PksA nanobody: side-chain edits at the modelled interface

The target is the HTH-type transcriptional regulator PksA, possibly a single domain of it: MPKIVDAEARRQEVVQAVFRIIAGDGLERASLREVADEAGLAVGSVRHYFSSSDELLIYSFGVVIDRIAARLEAALASVEEAGPETSEQHHAVLNLLGQFLPLDEELAVDACVWMAFRHAARIKPVLAAEAERSHRTVAAIVGRLIMILSPGETDTQQTLVTEAERLLATMDGLCMHALLQPEWMTAEMCSDVLTAHLRSLRGVPAGS
The starting binder is a nanobody, with residues numbered sequentially along the chain: EVQLVESGGGLVQAGGSLRLSCVASGIISDGDIMAWYRQPPGNERDWVATIGEYAPYYADSVKGRFTVSRDNAKNTLYLQMNSLEPEDTATYYCWDLMRMIWGQGTLVTVSS

Folding the sequences together gives this model.
């Protein structure tokens, strides 16, 4: 029997089980009992940290938001390192935006979880605050990206917000298309769509 | 306008520790995403760590040695840096994602 349990580590074990269930079976299957079984824990152990399914779902949504944000913050550094309007910067931007897309196994789990929670928040009011945070967080990251790529084009807050929401809508649409139509929405197709979007963002540069 | 002010930098021997602080002039909420970046002399700014509401994340080069935390009652973000190496020498910057603002930086020099 454990004498000391790191509560943070145990909460993370439970959350990873929630993610596996959502990705494999769907959000509606993520009961405290099913989560406990998936984590290899007694239900009482899960109930020690989460008093209800709602509490567990809110916490799990918050964790995936934080995880995606950190991954995107790391990728922004590579965009800033690249010189403006270089092929290196274009590659770094595509890599950053690819973090939203189910282009490998780990990213696919995150994409499934992200979409499932945001969809559930439409009908589960307990998730509404995290859903708002999820949108604002990703929109702010995308807004930062737009400021890096088009500094003169975003002089007003309204223009920046409009372009951030437009790019985010493209990303959400690509994510949904790639999850639902993976044989058609290949990595190459997603890259082509993103490249077209990025060109429309930057306007008409000299020589291009 | 909200400003971020870093402090706690200085000269330290390899293997030593420092704790950086970043104080915000406005309210920091639990949901805000905040980060530490660093800029080594003559190089571009590198990501160090990000902290959200529930979990922190770290660059591989600092994982296990650095800990990011925050105290929202004091509007303060912290970076505890242990087992410092000369390669950690940099100006360290605090970043507030939601407000899109940087602090002015605090210099950390790790001597061999």
């Amino acid at each position: 029997m454990p004498k000391i349990v790191d509560a943070e580590a145990r909460r993370q074990e439970v959350v990873q089980a929630v993610f596996r269930i959502i990705a494999g079976d769907g959000l509606e299957r993520a009961s405290l009992r099913e989560v406990a079984d998936e984590a290899g824990l007694a239900v009482g152990s899960v109930r020690h940290y989460f008093s209800s399914s709602d509490e567990l779902l809110i916490y799990s949504f918050g964790v995936v938001i934080d995880r995606i944000a950190a991954r995107l913050e790391a990728a922004l550094a590579s965009v800033e390192e690249a010189g403006p309007e270089t092929s290196e910067q274009h590659h770094a931007v595509l890599n950053l935006l690819g973090q939203f897309l189910p282009l490998d196994e780990e990213l696919a789990v995150d994409a499934c979880v992200w979409m499932a929670f945001r969809h559930a928040a439409r009908i589960k009011p307990v998730l509404a605050a995290e859903a708002e945070r999820s949108h604002r967080t990703v929109a702010a990251i995308v807004g930062r990206l737009i400021m890096i790529l088009s500094p003169g084009e975003t002089d007003t807050q309204q223009t920046l917000v409009t372009e951030a929401e437009r790019l985010l809508a493209t990303m959400d649409g690509l994510c949904m298309h790639a999850l639902l139509q993976p044989e058609w929405m290949t990595a190459e197709m997603c890259s082509d769509v993103l490249t077209a979007h990025l060109r429309s963002l930057r306007g008409v540069p000299a020589g291009s | 306008e909200v400003q971020l002010v870093e402090s706690g930098g200085g000269l330290v021997q390899a293997g030593g520790s420092l704790r950086l602080s970043c104080v915000a002039s406005g309210i920091i909420s639990d949901g805000d995403i905040m980060a530490w970046y660093r800029q080594p002399p003559g190089n571009e700014r590198d990501w160090v760590a990000t902290i959200g509401e529930y979990a922190p994340y770290y660059a591989d080069s600092v994982k296990g040695r650095f800990t990011v935390s925050r105290d929202n009652a004091k509007n303060t973000l912290y970076l505890q840096m242990n087992s410092l190496e000369p390669e950690d020498t940099a100006t360290y910057y605090c970043w507030d994602l939601m407000r899109m603002i940087w602090g002015q930086g605090t210099l950390v020099t790790v001597s061999s």
Every structure and every outcome described here was computed, not measured, so all conclusions about binding are predictions.

The first design combined Gly31 to Asp in CDR1 with Tyr57 to Phe in CDR2. The sequence containing both edits was predicted to bind the target more tightly than the starting binder. Gly31 had only grazed the target's Arg133, whereas Asp31 lay against Arg133 and formed a salt bridge with Arg136. Phe57 kept the contacts Tyr57 had made with the target's Asp66, Arg67 and Ala70. The new acid probably suited this basic patch, although the two edits were not tested apart. Both were carried forward.

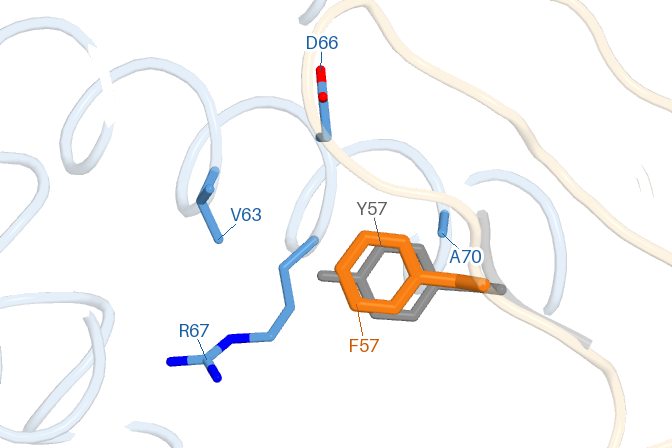
Close-up of Tyr57 to Phe, with the old side chain in gray, the new one in orange and the target's Val63, Asp66, Arg67 and Ala70 in blue. The close-ups each come from a single predicted structure, whose polar contacts are dashed; the text goes by what most predictions agree on, which may be fewer bonds.

The next design changed one CDR3 residue, Trp95 to Asp. With this edit assessed, the binder was predicted to outperform the running best. Trp95 had hydrogen-bonded to the target's Glu73. Asp95 gave that up and sat near Glu73 with the same charge, but it gained a salt bridge with the target's Arg144. That attraction probably outweighed the repulsion. Asp95 joined the running best.

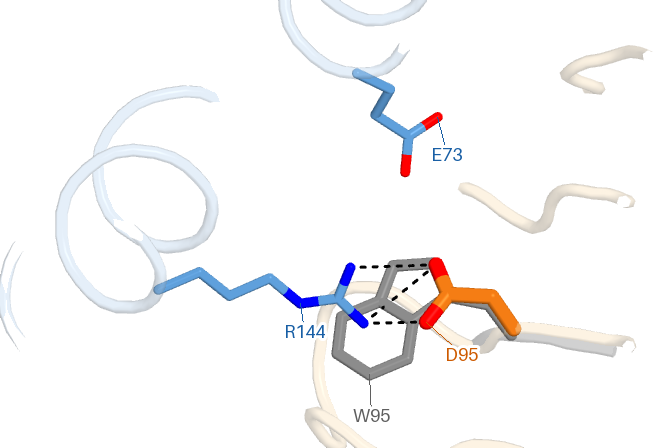
Close-up of Trp95 to Asp, with the target's Glu73 and Arg144 drawn.

Ile101 to Phe came next, near the end of CDR3. The variant, modelled in complex with the target, was seemingly no different as a binder. Ile101 had only brushed the target's Arg144, and Phe101 made no lasting contact at all. With so little at stake here, a larger side chain probably had nothing to gain. The running best kept Ile101.

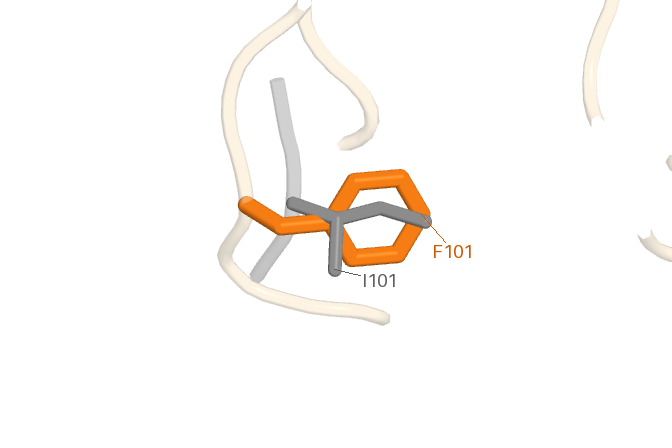
Close-up of Ile101 to Phe, with no target residue close enough to be drawn.

The following design carried Leu97 to Lys, also in CDR3. With this edit engineered into the binder, the target was expected to find it a far looser partner. Leu97 had rested against the target's Ala140 and Ile141. The model gave no dependable pose for the variant, so its new contacts cannot be read. A likely reason is that a charged side chain fits poorly against those two nonpolar residues. Leu97 stayed.

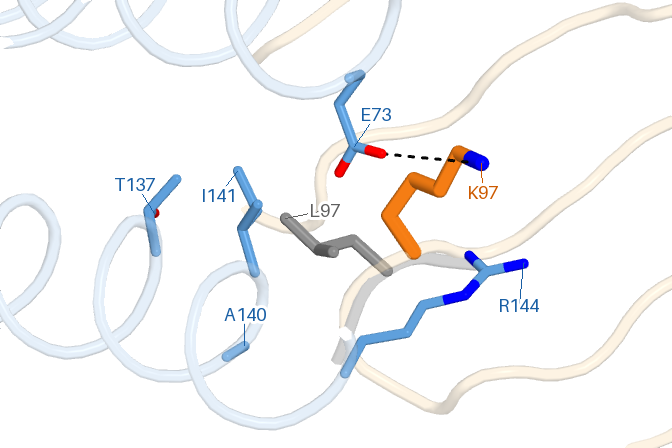
Close-up of Leu97 to Lys, with the target's Glu73, Thr137, Ala140, Ile141 and Arg144 drawn.

Three edits were then made together: Ala35 to Asn in CDR1, and Tyr54 to Thr and Phe57 to Pro in CDR2. The sequence containing them was predicted to bind the target much more loosely. Ala35 had made only slight contact with the target's Glu73. Tyr54 had done far more, lying against Tyr59, Gly62, Val63, Glu130 and Arg133 and hydrogen-bonding to Glu130, while Phe57 had covered Asp66, Arg67 and Ala70. The variant's placement was unreliable. Losing two aromatic side chains probably hurt, but the share of each edit is unknown. None was kept.

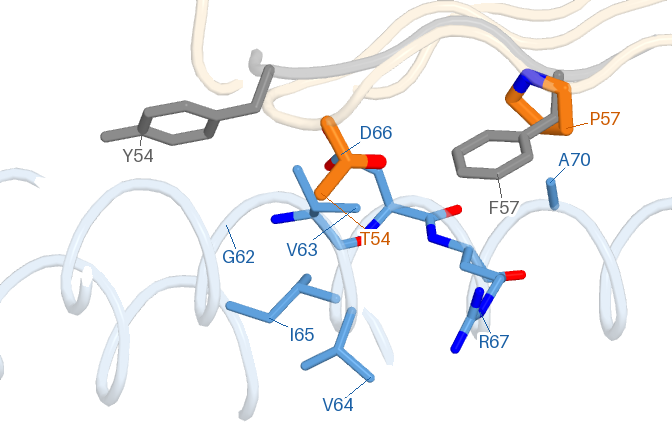
Close-up of Tyr54 to Thr and Phe57 to Pro, laid onto the earlier design's pose, with target residues including Gly62, Val63, Asp66, Arg67 and Ala70 drawn.

Another triple edit followed: Ile33 to Leu in CDR1, with Gly52 to Asp and Phe57 to Trp in CDR2. With these assessed, the binder was predicted to underperform the running best by a wide margin. Ile33 had sat against the target's Ala69 and Thr137, Gly52 had just reached Asp66, and Phe57 had held its usual three residues. The model could not place the variant reliably. An acid at position 52, close to the target's Asp66, may have brought repulsion, but the edits cannot be separated. All three were dropped.

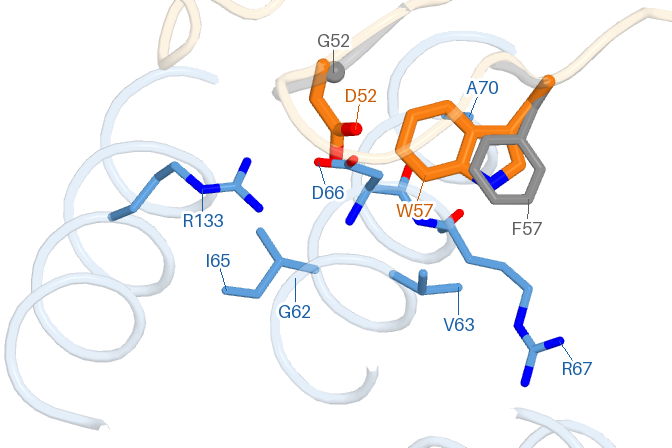
Close-up of Phe57 to Trp and Gly52 to Asp, laid onto the earlier design's pose, with target residues including Asp66, Arg67, Ala70 and Arg133 drawn.

Position 95 was revisited with Asp95 to Pro. This variant, modelled in complex with the target, was seemingly a far weaker binder. Pro95 made no steady contact, so the salt bridge with the target's Arg144 was gone. Elsewhere, the binder's Asp32 took over from Asp31 in pairing with Arg136, and Thr50 lost its hydrogen bond to Glu73. Proline's lack of charge probably explains the missing salt bridge. Asp95 was retained.

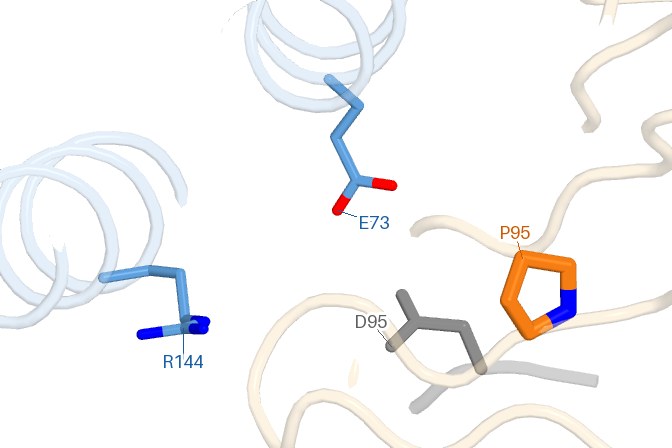
Close-up of Asp95 to Pro, with the target's Glu73 and Arg144 drawn.

Pro56 to Ala was a single edit in CDR2. With it engineered into the binder, the target was expected to find it a tighter partner. Neither Pro56 nor Ala56 made a steady contact with the target, and the only change listed nearby was a loss, as Tyr54 no longer lay against Arg133. The contacts do not explain this result. Ala56 was carried forward.

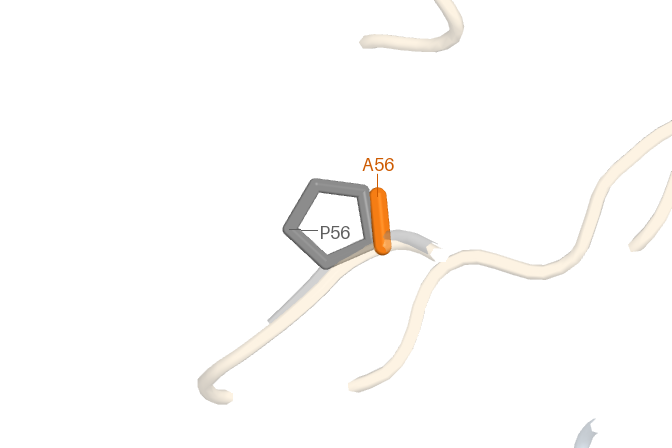
Close-up of Pro56 to Ala, with no target residue close enough to be drawn.

Two CDR3 edits came next, Asp95 to Gln and Met100 to Gln. The sequence containing both was predicted to bind the target more loosely. Gln95 only skimmed Glu73 and Arg144, without the salt bridge. Met100 had lain against the target's Ala140, Gly143 and Arg144; Gln100 kept Arg144 alone, adding a hydrogen bond to it. The binder's Glu53 also lost its salt bridge with Arg133. An uncharged residue at 95 probably contributed, though Gln100 may have too. Neither edit was kept.

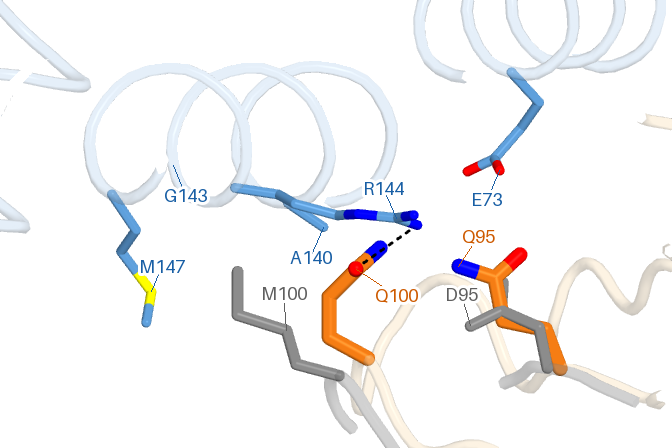
Close-up of Met100 to Gln and Asp95 to Gln, with the target's Glu73, Ala140, Gly143, Arg144 and Met147 drawn.

The next design joined Gly52 to Lys and Phe57 to Gln in CDR2 with Ile101 to Glu in CDR3. With these edits assessed, the binder was predicted to fall far behind the running best. Gly52 and Ile101 had each made only marginal contact, with the target's Asp66 and Arg144 respectively, whereas Phe57 had been fully engaged. No trustworthy pose emerged. Replacing an aromatic ring with a polar chain at 57 is a plausible cause, but not an isolated one. The running best was unchanged.

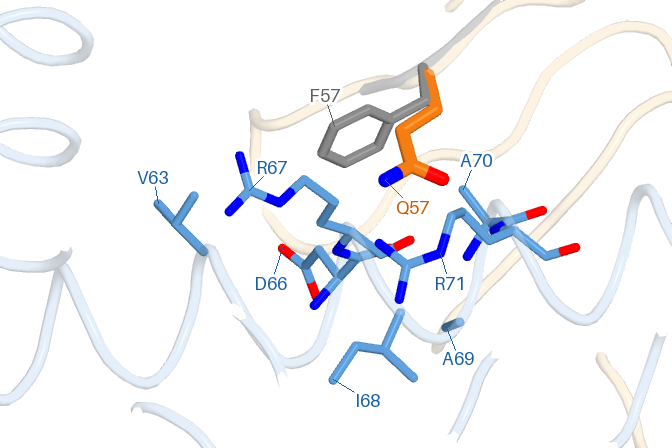
Close-up of Phe57 to Gln, laid onto the earlier design's pose, with target residues including Val63, Asp66, Arg67 and Ala70 drawn.

Phe57 to Tyr was then combined with two CDR3 edits, Asp95 to Trp and Arg99 to Lys. The variant, modelled in complex with the target, was seemingly a weaker binder. Tyr57 touched the same three target residues as Phe57, and neither Arg99 nor Lys99 made a steady contact. Trp95 regained a hydrogen bond to Glu73 and lay against Arg144, but the salt bridge disappeared. That loss of charge pairing is the likeliest reason, although the edits were tested only together. None was adopted.

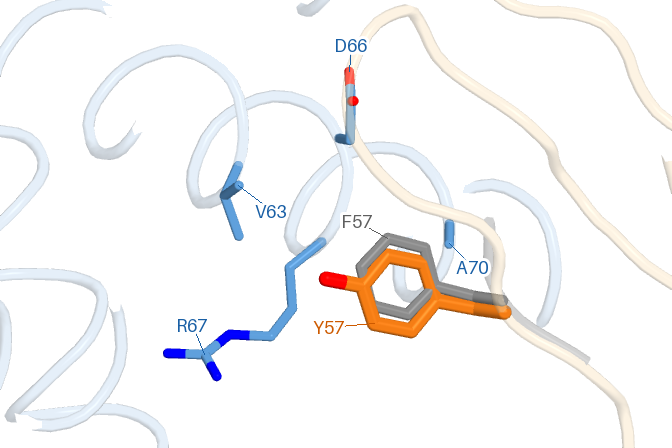
Close-up of Phe57 to Tyr, with the target's Val63, Asp66, Arg67 and Ala70 drawn.

Ile101 to Leu was tried alone. With it engineered into the binder, the target was expected to find it an unchanged partner. Leu101 had no steady contact with the target. Leu97 gained a backbone hydrogen bond to Arg144 and Met100 reached Met147, yet neither shifted the prediction. Swapping one nonpolar residue for another of similar size probably mattered little here. Ile101 remained.

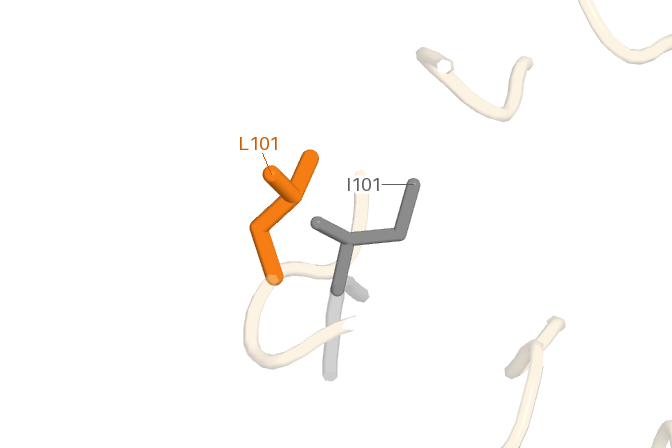
Close-up of Ile101 to Leu, with no target residue close enough to be drawn.

Three CDR2 edits followed: Thr50 to Glu, Glu53 to Ile and Phe57 to His. The sequence containing them was predicted to bind the target much more loosely. Thr50 had rested on the target's Ala70 and hydrogen-bonded to Glu73, while Glu53 had formed a salt bridge with Arg133. The variant had no reliable pose. Glu50 would probably have been repelled by Glu73, but the other edits may have been just as harmful. All were rejected.

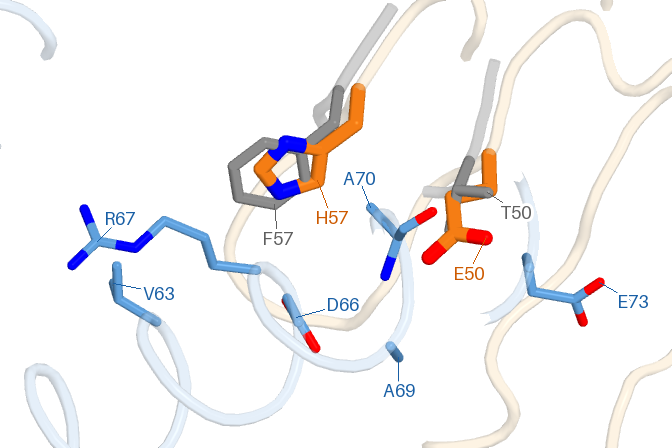
Close-up of Phe57 to His and Thr50 to Glu, with target residues including Asp66, Arg67, Ala70 and Glu73 drawn.

Ile33 to Gln in CDR1 was next combined with Tyr54 to Arg and Phe57 to Glu in CDR2. With these assessed, the binder was predicted to do far worse than the running best. Ile33 had sat on the target's Ala69, Tyr54 had spanned Tyr59, Gly62, Val63 and Glu130, and Phe57 had held Asp66, Arg67 and Ala70. Again the pose could not be trusted. Polar or charged chains were probably poor substitutes for this largely nonpolar and aromatic set, with no single edit identifiable as the cause. None was kept.

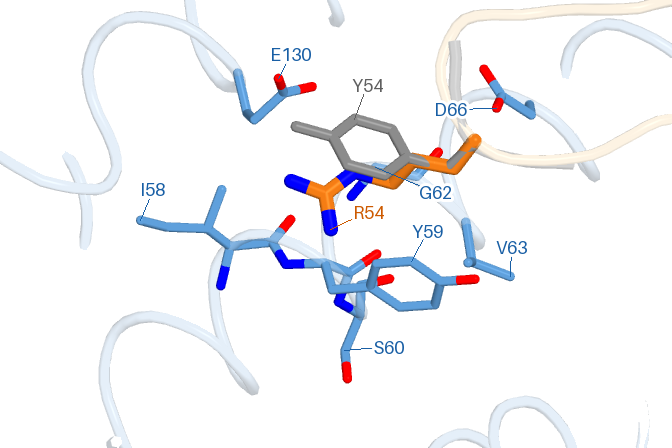
Close-up of Tyr54 to Arg, laid onto the earlier design's pose, with target residues including Tyr59, Gly62, Val63, Asp66 and Glu130 drawn.

Another design combined Asp31 to Thr in CDR1, Glu53 to Arg in CDR2 and Leu97 to Ile in CDR3. The variant, modelled in complex with the target, was seemingly a stronger binder. Thr31 lost the salt bridge with Arg136, but the binder's neighbouring Asp30 formed one instead. Arg53 exchanged a salt bridge with Arg133 for one with Glu130, and kept its backbone hydrogen bond to Asp66. Ile97 still lay against Ile141 and made a backbone hydrogen bond to Arg144. Preserved charge pairing probably helped, though the edits were not separated. All three were carried forward.

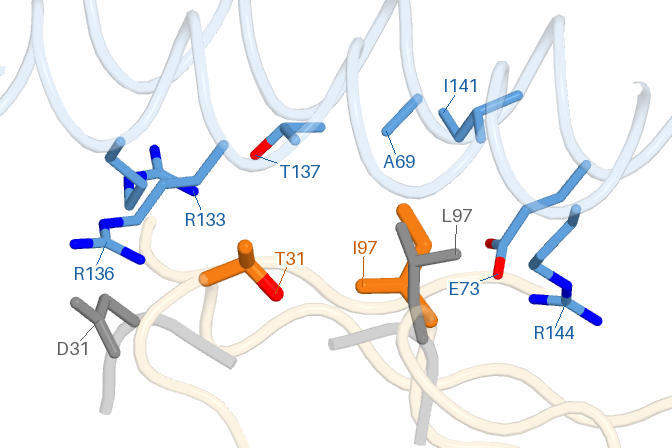
Close-up of Leu97 to Ile and Asp31 to Thr, with target residues including Arg133, Arg136, Ile141 and Arg144 drawn.

That last design was the overall best, predicted to be far better than the starting binder. It carries Thr31, Arg53, Ala56, Phe57, Asp95 and Ile97: EVQLVESGGGLVQAGGSLRLSCVASGIISDTDIMAWYRQPPGNERDWVATIGRYAAFYADSVKGRFTVSRDNAKNTLYLQMNSLEPEDTATYYCDDIMRMIWGQGTLVTVSS

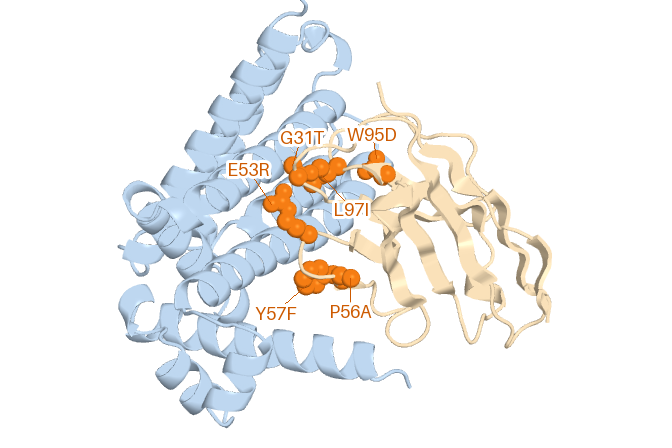
The whole final complex, with the target in pale blue, the binder in pale orange and the side chains that differ from the start as orange spheres.

For this target, the predictions favor a binder that matches charges around a nonpolar core. The clearest case is position 95, where Asp, facing Arg144, did better than Trp or Pro in single edits; Gln also fared worse, but alongside another edit. Position 97 favors a nonpolar side chain, Leu or Ile, against Ile141, and Lys there is best avoided. Position 57 favors Phe over Asp66, Arg67 and Ala70. Tyr kept those contacts, while Pro, Trp, Gln, His and Glu appeared only in much weaker combinations, so their individual cost is uncertain. Tyr54, Ile33 and Thr50 also look worth keeping, with the same doubt.

Position 53, between Glu130 and Arg133, accepted either Glu or Arg in good designs; Ile appeared only in a failed combination. In CDR1, an acid at 30 or 31 can pair with Arg136. Position 101 tolerated Phe and Leu without benefit, and Ala is favored over Pro at 56 for reasons the contacts do not show.